Nanobody design against the A domain of a plant P-type ATPase

The starting design is a 118-residue nanobody (VHH), modelled against a largely β-stranded face of the A domain of a P-type ATPase from land plants. All structures and effects described here come from computation, and none has been measured.

Target sequence: MARLAPKAKILRDGKWNEKDASMLVPGDMISIKLGDIIPADARLLDGDPLKIDQSALTGESLPVTKGPGDGVYSGSTCKQGEMEAVVLATGVHTFFGKAAHLVDSINQVGHFQKVSTKR

Starting nanobody: QVQLVESGGGLVQAGGSLRLSCVVSGSVSNIILMGWYRQAPGKQRELVAAIISLGRIYYVDSVKGRFTISKDNAKKTVYLQMNSLKPEDTADYFCNLIYLAGGVQDVWGQGTQVTVSS

Backbone model:
């Protein structure tokens, strides 16, 4: 982590609190809003649709619109909207945190593709 | 491998009730989310209700007090009891299961249609 530990708005004990992103575990509820760097791989649940800038991770320059049921990746930036989400993976277990394993897993039937698929 | 089969949809008059069922086939552990989403034609898909790991149950505001999500572990089934149905509840309802098995697994059912007539 850089000079300051990342923060996340986490729902614990019925209350939203800002905590270090390092405290997140799968199943935690978080809130993602304009300006946030997404602290974990997550599934969007409910709220206003997000515009997500993935350029730091994928090189894709255009933000993508994400809504309920969509996946978002740790390290992406929220450029618009506010939505609640559930944490799926943190740290080395995130999609991009597993960079050494990503090439090997791409040849398998769609683990990460199925996480990100919407209909 | 793991598959979800929804049932219980149909046509019902406003004010009526339906119970949706989602049967999970296959062995599953480390479940993060079991839940229901819905999508009406031309609308964004929305979460309706979910049982999330760490014991949390979530409902979208529009269904609170009317819908109840539950599960039966012996039958490997997730239910959505839908009471006081309104025409705006008309949608295709999808069961979703997220679990960990070497990586994140995200499984969707084929959907079951609910139509609420006025």
């Amino acid at each position: 982590m850089a000079r300051l530990a990342p923060k996340a708005k986490i729902l614990r004990d019925g209350k939203w609190n800002e905590k270090d992103a390092s405290m997140l575990v799968p199943g935690d509820m978080i809130s993602i809003k304009l300006g946030d760097i997404i602290p974990a791989d997550a599934r969007l649940l409910d709220g206003d649709p997000l515009k997500i800038d993935q350029s730091a991770l994928t090189g894709e320059s255009l933000p993508v619109t994400k809504g309920p049921g969509d996946g978002v990746y740790s390290g992406s930036t929220c450029k618009q909207g506010e939505m609640e989400a559930v944490v799926l993976a943190t740290g080395v277990h995130t999609f991009f945190g597993k960079a050494a394993h990503l090439v090997d897993s791409i040849n398998q039937v769609g683990h990460f593709q199925k996480v990100s698929t919407k209909r | 491998q793991v598959q979800l089969v929804e049932s219980g949809g149909g046509l019902v008059q406003a004010g009526g009730s339906l119970r949706l069922s989602c049967v999970v086939s296959g062995s599953v552990s480390n479940i993060i989310l079991m839940g229901w989403y819905r999508q009406a034609p031309g609308k964004q898909r929305e979460l309706v209700a979910a049982i999330i790991s760490l014991g949390r149950i979530y409902y979208v505001d529009s269904v609170k007090g009317r819908f109840t999500i539950s599960k039966d572990n012996a039958k490997k089934t997730v239910y959505l009891q839908m009471n006081s149905l309104k025409p705006e509840d008309t949608a295709d309802y999808f069961c979703n299961l997220i679990y960990l098995a070497g990586g994140v697994q995200d499984v969707w059912g084929q959907g079951t249609q609910v139509t609420v007539s006025s």

Numbering runs sequentially along each chain, with no antibody scheme. Target residues are always labelled as such, and all others belong to the nanobody.

At the outset, I32 of CDR1 and I98 and V104 of CDR3 gather around target L88. Target R43 lies against I98, takes a hydrogen bond from N96 and forms a salt bridge with D106. In CDR2, I52 meets target G27 and V86, R56 meets target L11 and M29, and Y58 rests on target M29 while hydrogen-bonding to target D46. Framework residues Y37 and L47 cover target L44, L45, P68 and G69.

Round 1. R56Y, in CDR2, has a positive predicted effect. The tyrosine lies against target L11 and M29, just as the arginine did. The partners do not explain the gain, though an aromatic ring may suit these nonpolar side chains better than a flexible, charged one. This becomes the best design so far.

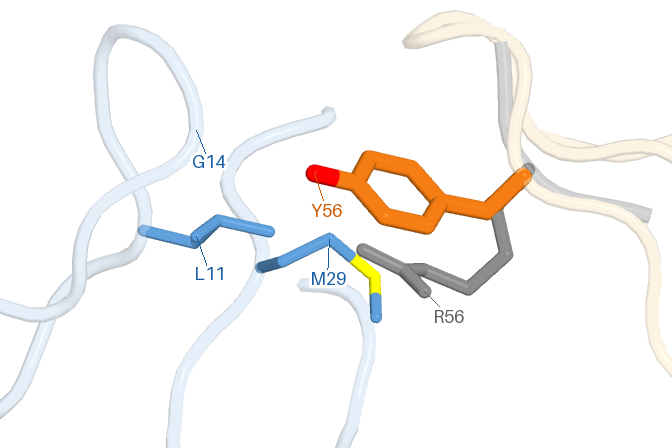
R56Y near target L11 and M29, with the old side chain in gray, the new one in orange and target residues in blue. Each close-up shows one of several predicted models, with close polar atoms joined by dashes; some don't hold up in repeat predictions, and the text doesn't count them.

Round 2. L33F/L54H is computed to be unfavorable. In CDR1, L33 only grazes target R43, L45 and V86, whereas phenylalanine presses against the first two. In CDR2, position 54 stays at the fringe, near target G27 and M29. Closer contact at 33 brings no net benefit, and either substitution could be responsible. Both are dropped.

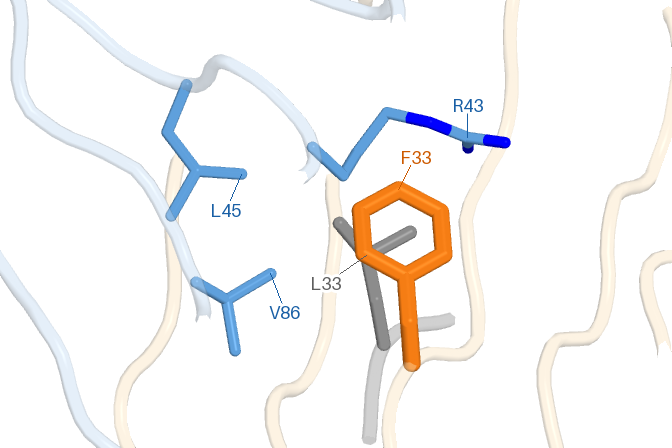
L33F beside target R43, L45 and V86.

Round 3. I32G is predicted to be severely damaging. In the best design so far, this CDR1 isoleucine rests on target P26 and G27; with glycine, the model finds no reliable binding arrangement. Removing the side chain probably costs nonpolar contact and may loosen the loop. I32 stays.

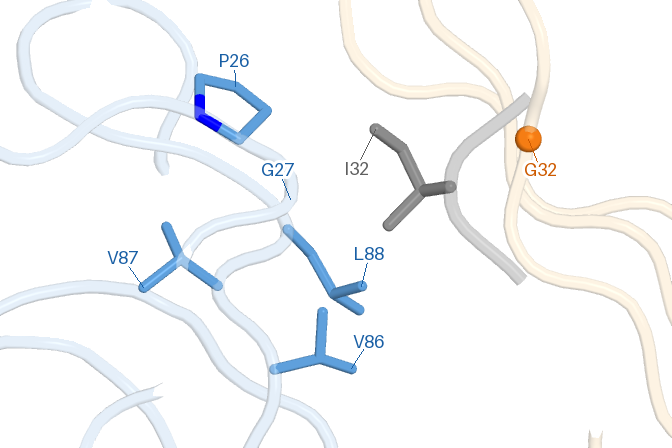
I32G overlaid on the earlier pose, near target P26, G27 and L88.

Round 4. Y58N/G102W is far inferior by the score. Y58 spans target L45, D46 and P68, and the smaller asparagine trades these for a hydrogen bond to target E84. Framework residues Y37 and L47 also lose their hold on target G69. Position 102, in CDR3, makes no lasting contact before or after, so the missing ring is the likelier, though unproven, cause. The pair is discarded.

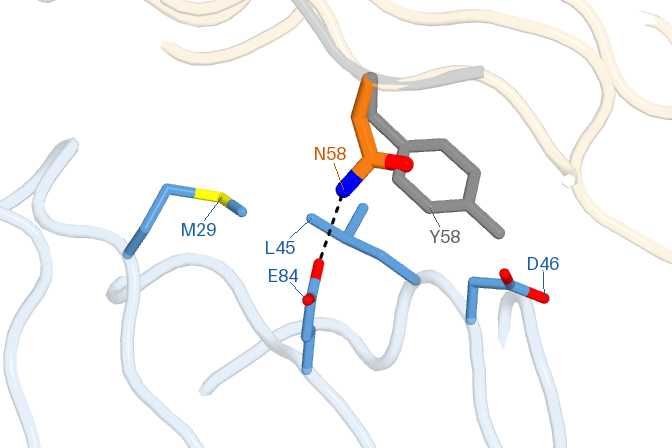
Y58N with target L45, D46 and E84, the old binder overlaid on the new pose.

Round 5. With I32W/Y58L, the nanobody is much less likely to bind, by the model. No dependable pose remains. Tryptophan may be too bulky where I32 meets target P26 and G27, and leucine may not replace the broad face of Y58 over target L45, D46 and P68. Neither is kept.

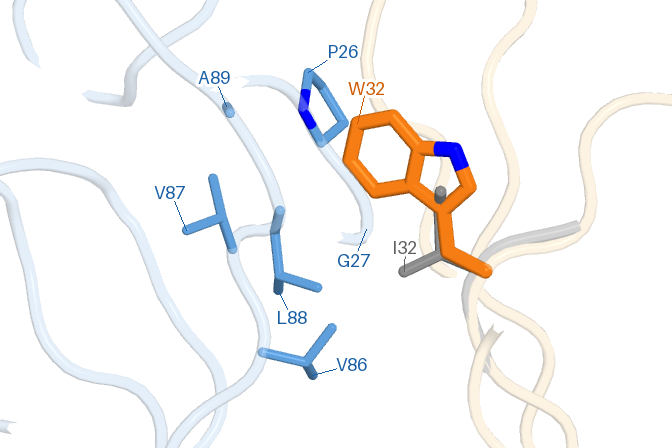
I32W overlaid on the earlier pose, near target P26, G27 and L88.

Round 6. I32V/L54M is predicted to be tolerated, with essentially no change. Valine is one carbon shorter than isoleucine and only brushes target G27 and V86 to L88, while methionine at 54 reaches target L11 and M29 more fully than leucine did. A small loss may offset a small gain, or both may be neutral. The best design so far is unchanged.

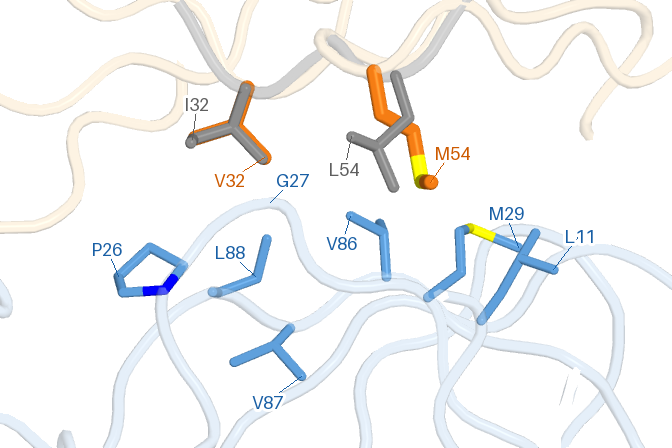
I32V/L54M with target L11, G27, M29, V86 and L88.

Round 7. The predicted effect of Y56R/L100D is strongly negative. Arginine leaves target L11 and M29 for a salt bridge with target D28, but also approaches the like charge of target R12. In CDR3, aspartate gives up the contact that L100 made with target P26. The pose shifts: I52 and Y58 gain contacts, while Y37 loses its hydrogen bonds to target R43 and G69. Both positions appear to suit uncharged side chains, and they keep them.

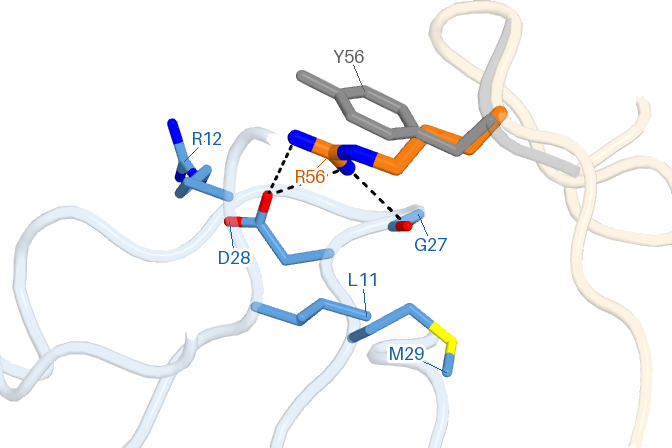
Y56R with target R12, D28 and M29, the old binder overlaid on the new pose.

Round 8. I98W/G102H, both in CDR3, is computed to be highly unfavorable. The model can no longer place the nanobody with confidence. I98 sits against target L88, where tryptophan may not fit. G102 has no stable partner, but replacing a glycine could restrict the loop's shape. Both are set aside.

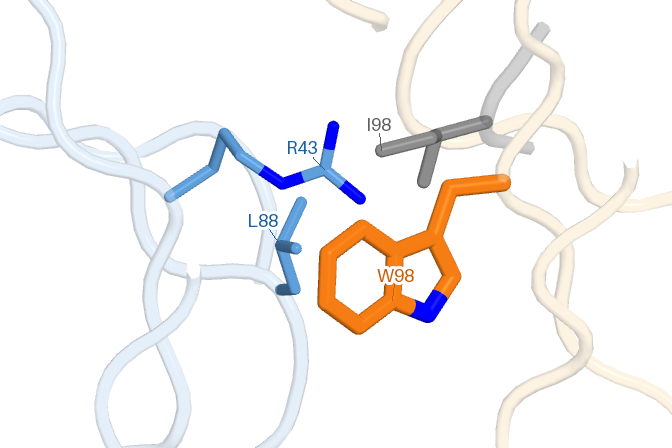
I98W beside target R43 and L88.

Round 9. By the score, I32T/G102H is greatly inferior. Again no convincing complex forms. Threonine resembles the tolerated valine in shape, but would bring a hydroxyl to the contact with target P26 and G27. Since G102H also appears in round 8, it cannot be ruled out as the cause. Neither is retained.

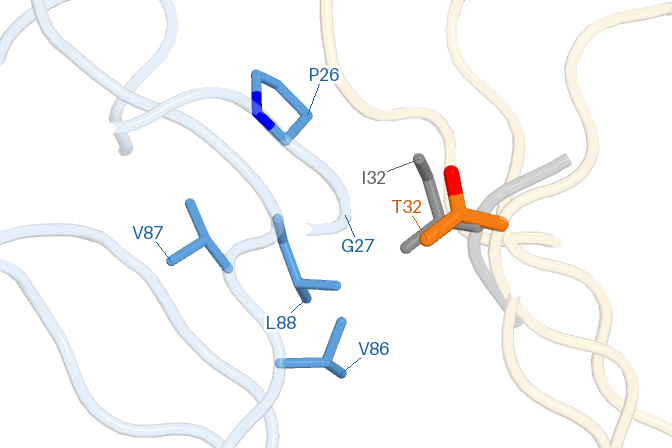
I32T overlaid on the earlier pose, near target P26, G27 and L88.

Round 10. Y56F/D106S makes the nanobody far less likely to bind, by the model. The pose becomes uncertain. Phenylalanine keeps a ring for target L11 and M29 and lacks only the hydroxyl, whereas serine cannot form the salt bridge from CDR3 to target R43. The lost charge is the more obvious suspect, although the two are not separated. Both are dropped.

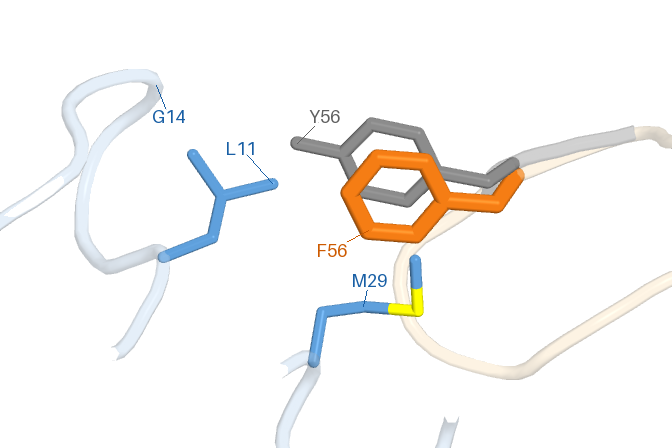
Y56F overlaid on the earlier pose, near target L11 and M29.

Round 11. I98L/D106E is predicted to be advantageous. Leucine keeps the contact with target L88 and adds one with target R43, while the longer glutamate preserves the salt bridge to that arginine. I32 gains target V86, and N96 loses its hydrogen bond to target R43. Keeping the chemistry while adjusting the shape seems to improve the fit. The pair is carried forward in the best design so far.

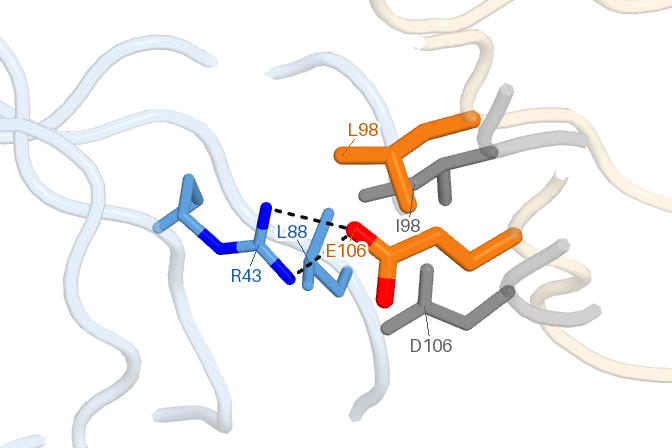
I98L/D106E with target R43 and L88.

Round 12. L54F/Y58R has a negative predicted effect. Phenylalanine at 54 merely skims target G27. Arginine at 58 keeps target L45, adds target M29 and forms a salt bridge with target E84, but leaves target D46 and P68. Despite some new contacts nearby, L47 loses target G69 and L98 loses target L88. As in round 4, reaching target E84 from position 58 does not appear to repay the loss of tyrosine. Neither is adopted.

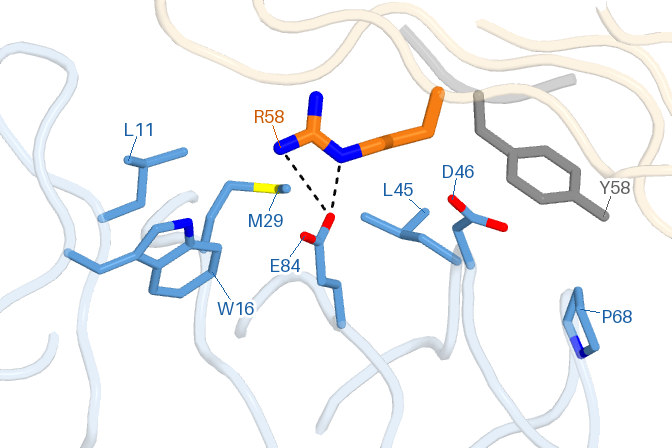
Y58R among target M29, L45, D46, P68 and E84.

Round 13. Y56W/V104A is computed to be very unfavorable. No trustworthy pose is found. In the best design so far, Y56 now lies on target M29, L45 and E84 and hydrogen-bonds to the glutamate, an arrangement that tryptophan may not reproduce. In CDR3, alanine would offer target L88 less surface than V104 does. Both original residues stay.

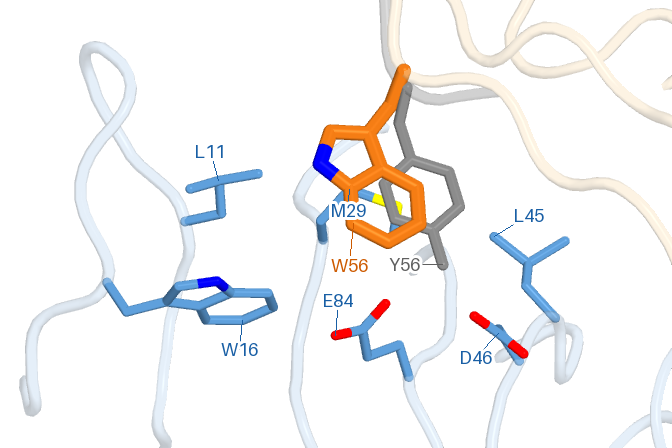
Y56W among target M29, L45 and E84.

Round 14. Y58I/E106Y is predicted to be heavily damaging. The model settles on no clear binding mode. The pair removes both the ring over target L45, D46 and P68 and the negative charge facing target R43, and either loss might suffice. It is discarded.

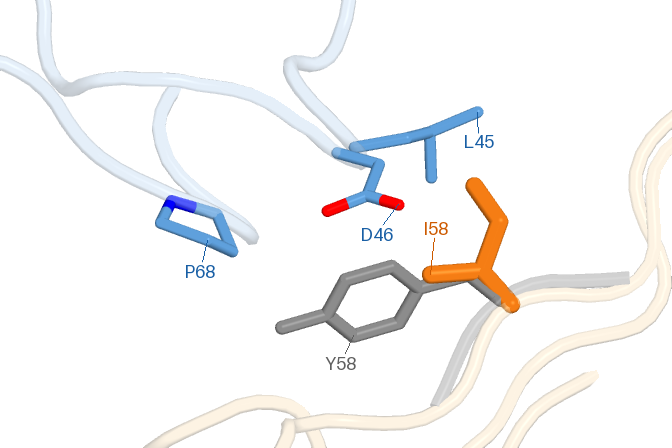
Y58I overlaid on the earlier pose, near target L45, D46 and P68.

Round 15. L100I/E106A scores as far inferior. The complex is again poorly defined. Isoleucine is a modest change to the leucine on target P26, while alanine removes the salt bridge to target R43. With rounds 10 and 14, this points to a need for an acid at 106, though always alongside a second substitution. Neither is kept.

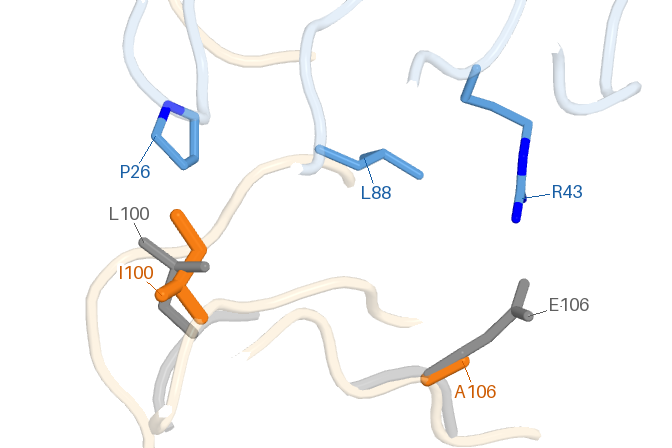
L100I/E106A overlaid on the earlier pose, with target P26, R43 and L88.

Round 16. With I52V/L54N, both in CDR2, the nanobody is more likely to bind, by the model. Valine keeps target M29 and V86 but no longer reaches target L45. Asparagine, like the leucine before it, makes only glancing contact around target G27. The contacts do not explain the gain, though a polar residue may suit this rim position. This becomes the best design so far.

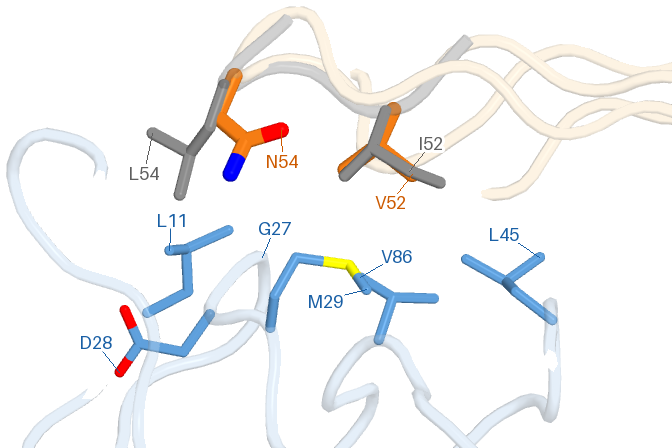
I52V/L54N with target G27, M29, L45 and V86.

Round 17. For Y56R/Y58A, the predicted effect is sharply negative. Arginine forms a salt bridge with target E84 and touches target L11 and M29, while alanine keeps only target L45. K64 gains a salt bridge to target D46, but Y37 loses its hydrogen bond to target G69, and L98 loses target R43 and L88. The new charge pairs apparently cannot replace the two rings, and the pair is rejected.

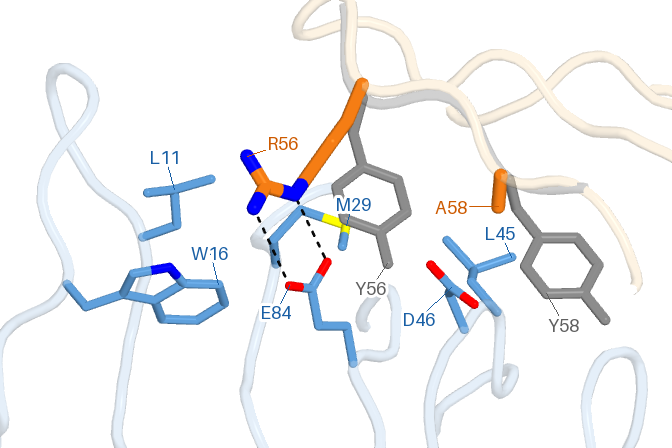
Y56R/Y58A with target M29, L45, D46 and E84, the old binder overlaid on the new pose.

The best design overall comes from round 16 and carries I52V/L54N/R56Y/I98L/D106E. It is far superior to the start by the score, and its interface is predicted with confidence.

Final nanobody: QVQLVESGGGLVQAGGSLRLSCVVSGSVSNIILMGWYRQAPGKQRELVAAIVSNGYIYYVDSVKGRFTISKDNAKKTVYLQMNSLKPEDTADYFCNLLYLAGGVQEVWGQGTQVTVSS

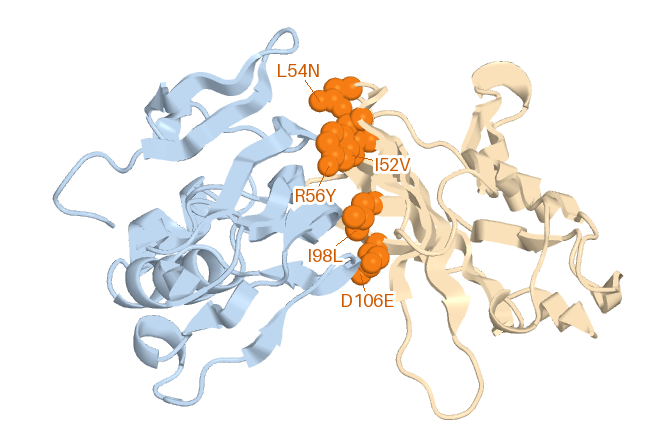
The final complex, with the target in pale blue, the nanobody in pale orange and the substituted side chains as orange spheres.

On this target, the predictions favor medium-sized aliphatic side chains over the nonpolar patch: isoleucine or possibly valine at 32 and leucine at 98 around target L88, valine at 52 on target M29 and V86, and retention of V104 on target L88 and L100 on target P26. They favor an acid at 106 to pair with target R43, and tyrosines at 56 and 58 to cover target M29, L45, D46, P68 and E84. Framework residues Y37 and L47 should stay seated around target G69. Position 54 is peripheral and accepts asparagine.

The predictions disfavor glycine at 32 and arginine at 56, each tested against its alternative as a single change. Less certainly, because the substitutions came in pairs, they argue against tryptophan at 32, 56 or 98, replacing Y58 or G102, and removing the charge at 106. A new salt bridge is not expected to help if it comes at the cost of the surrounding packing.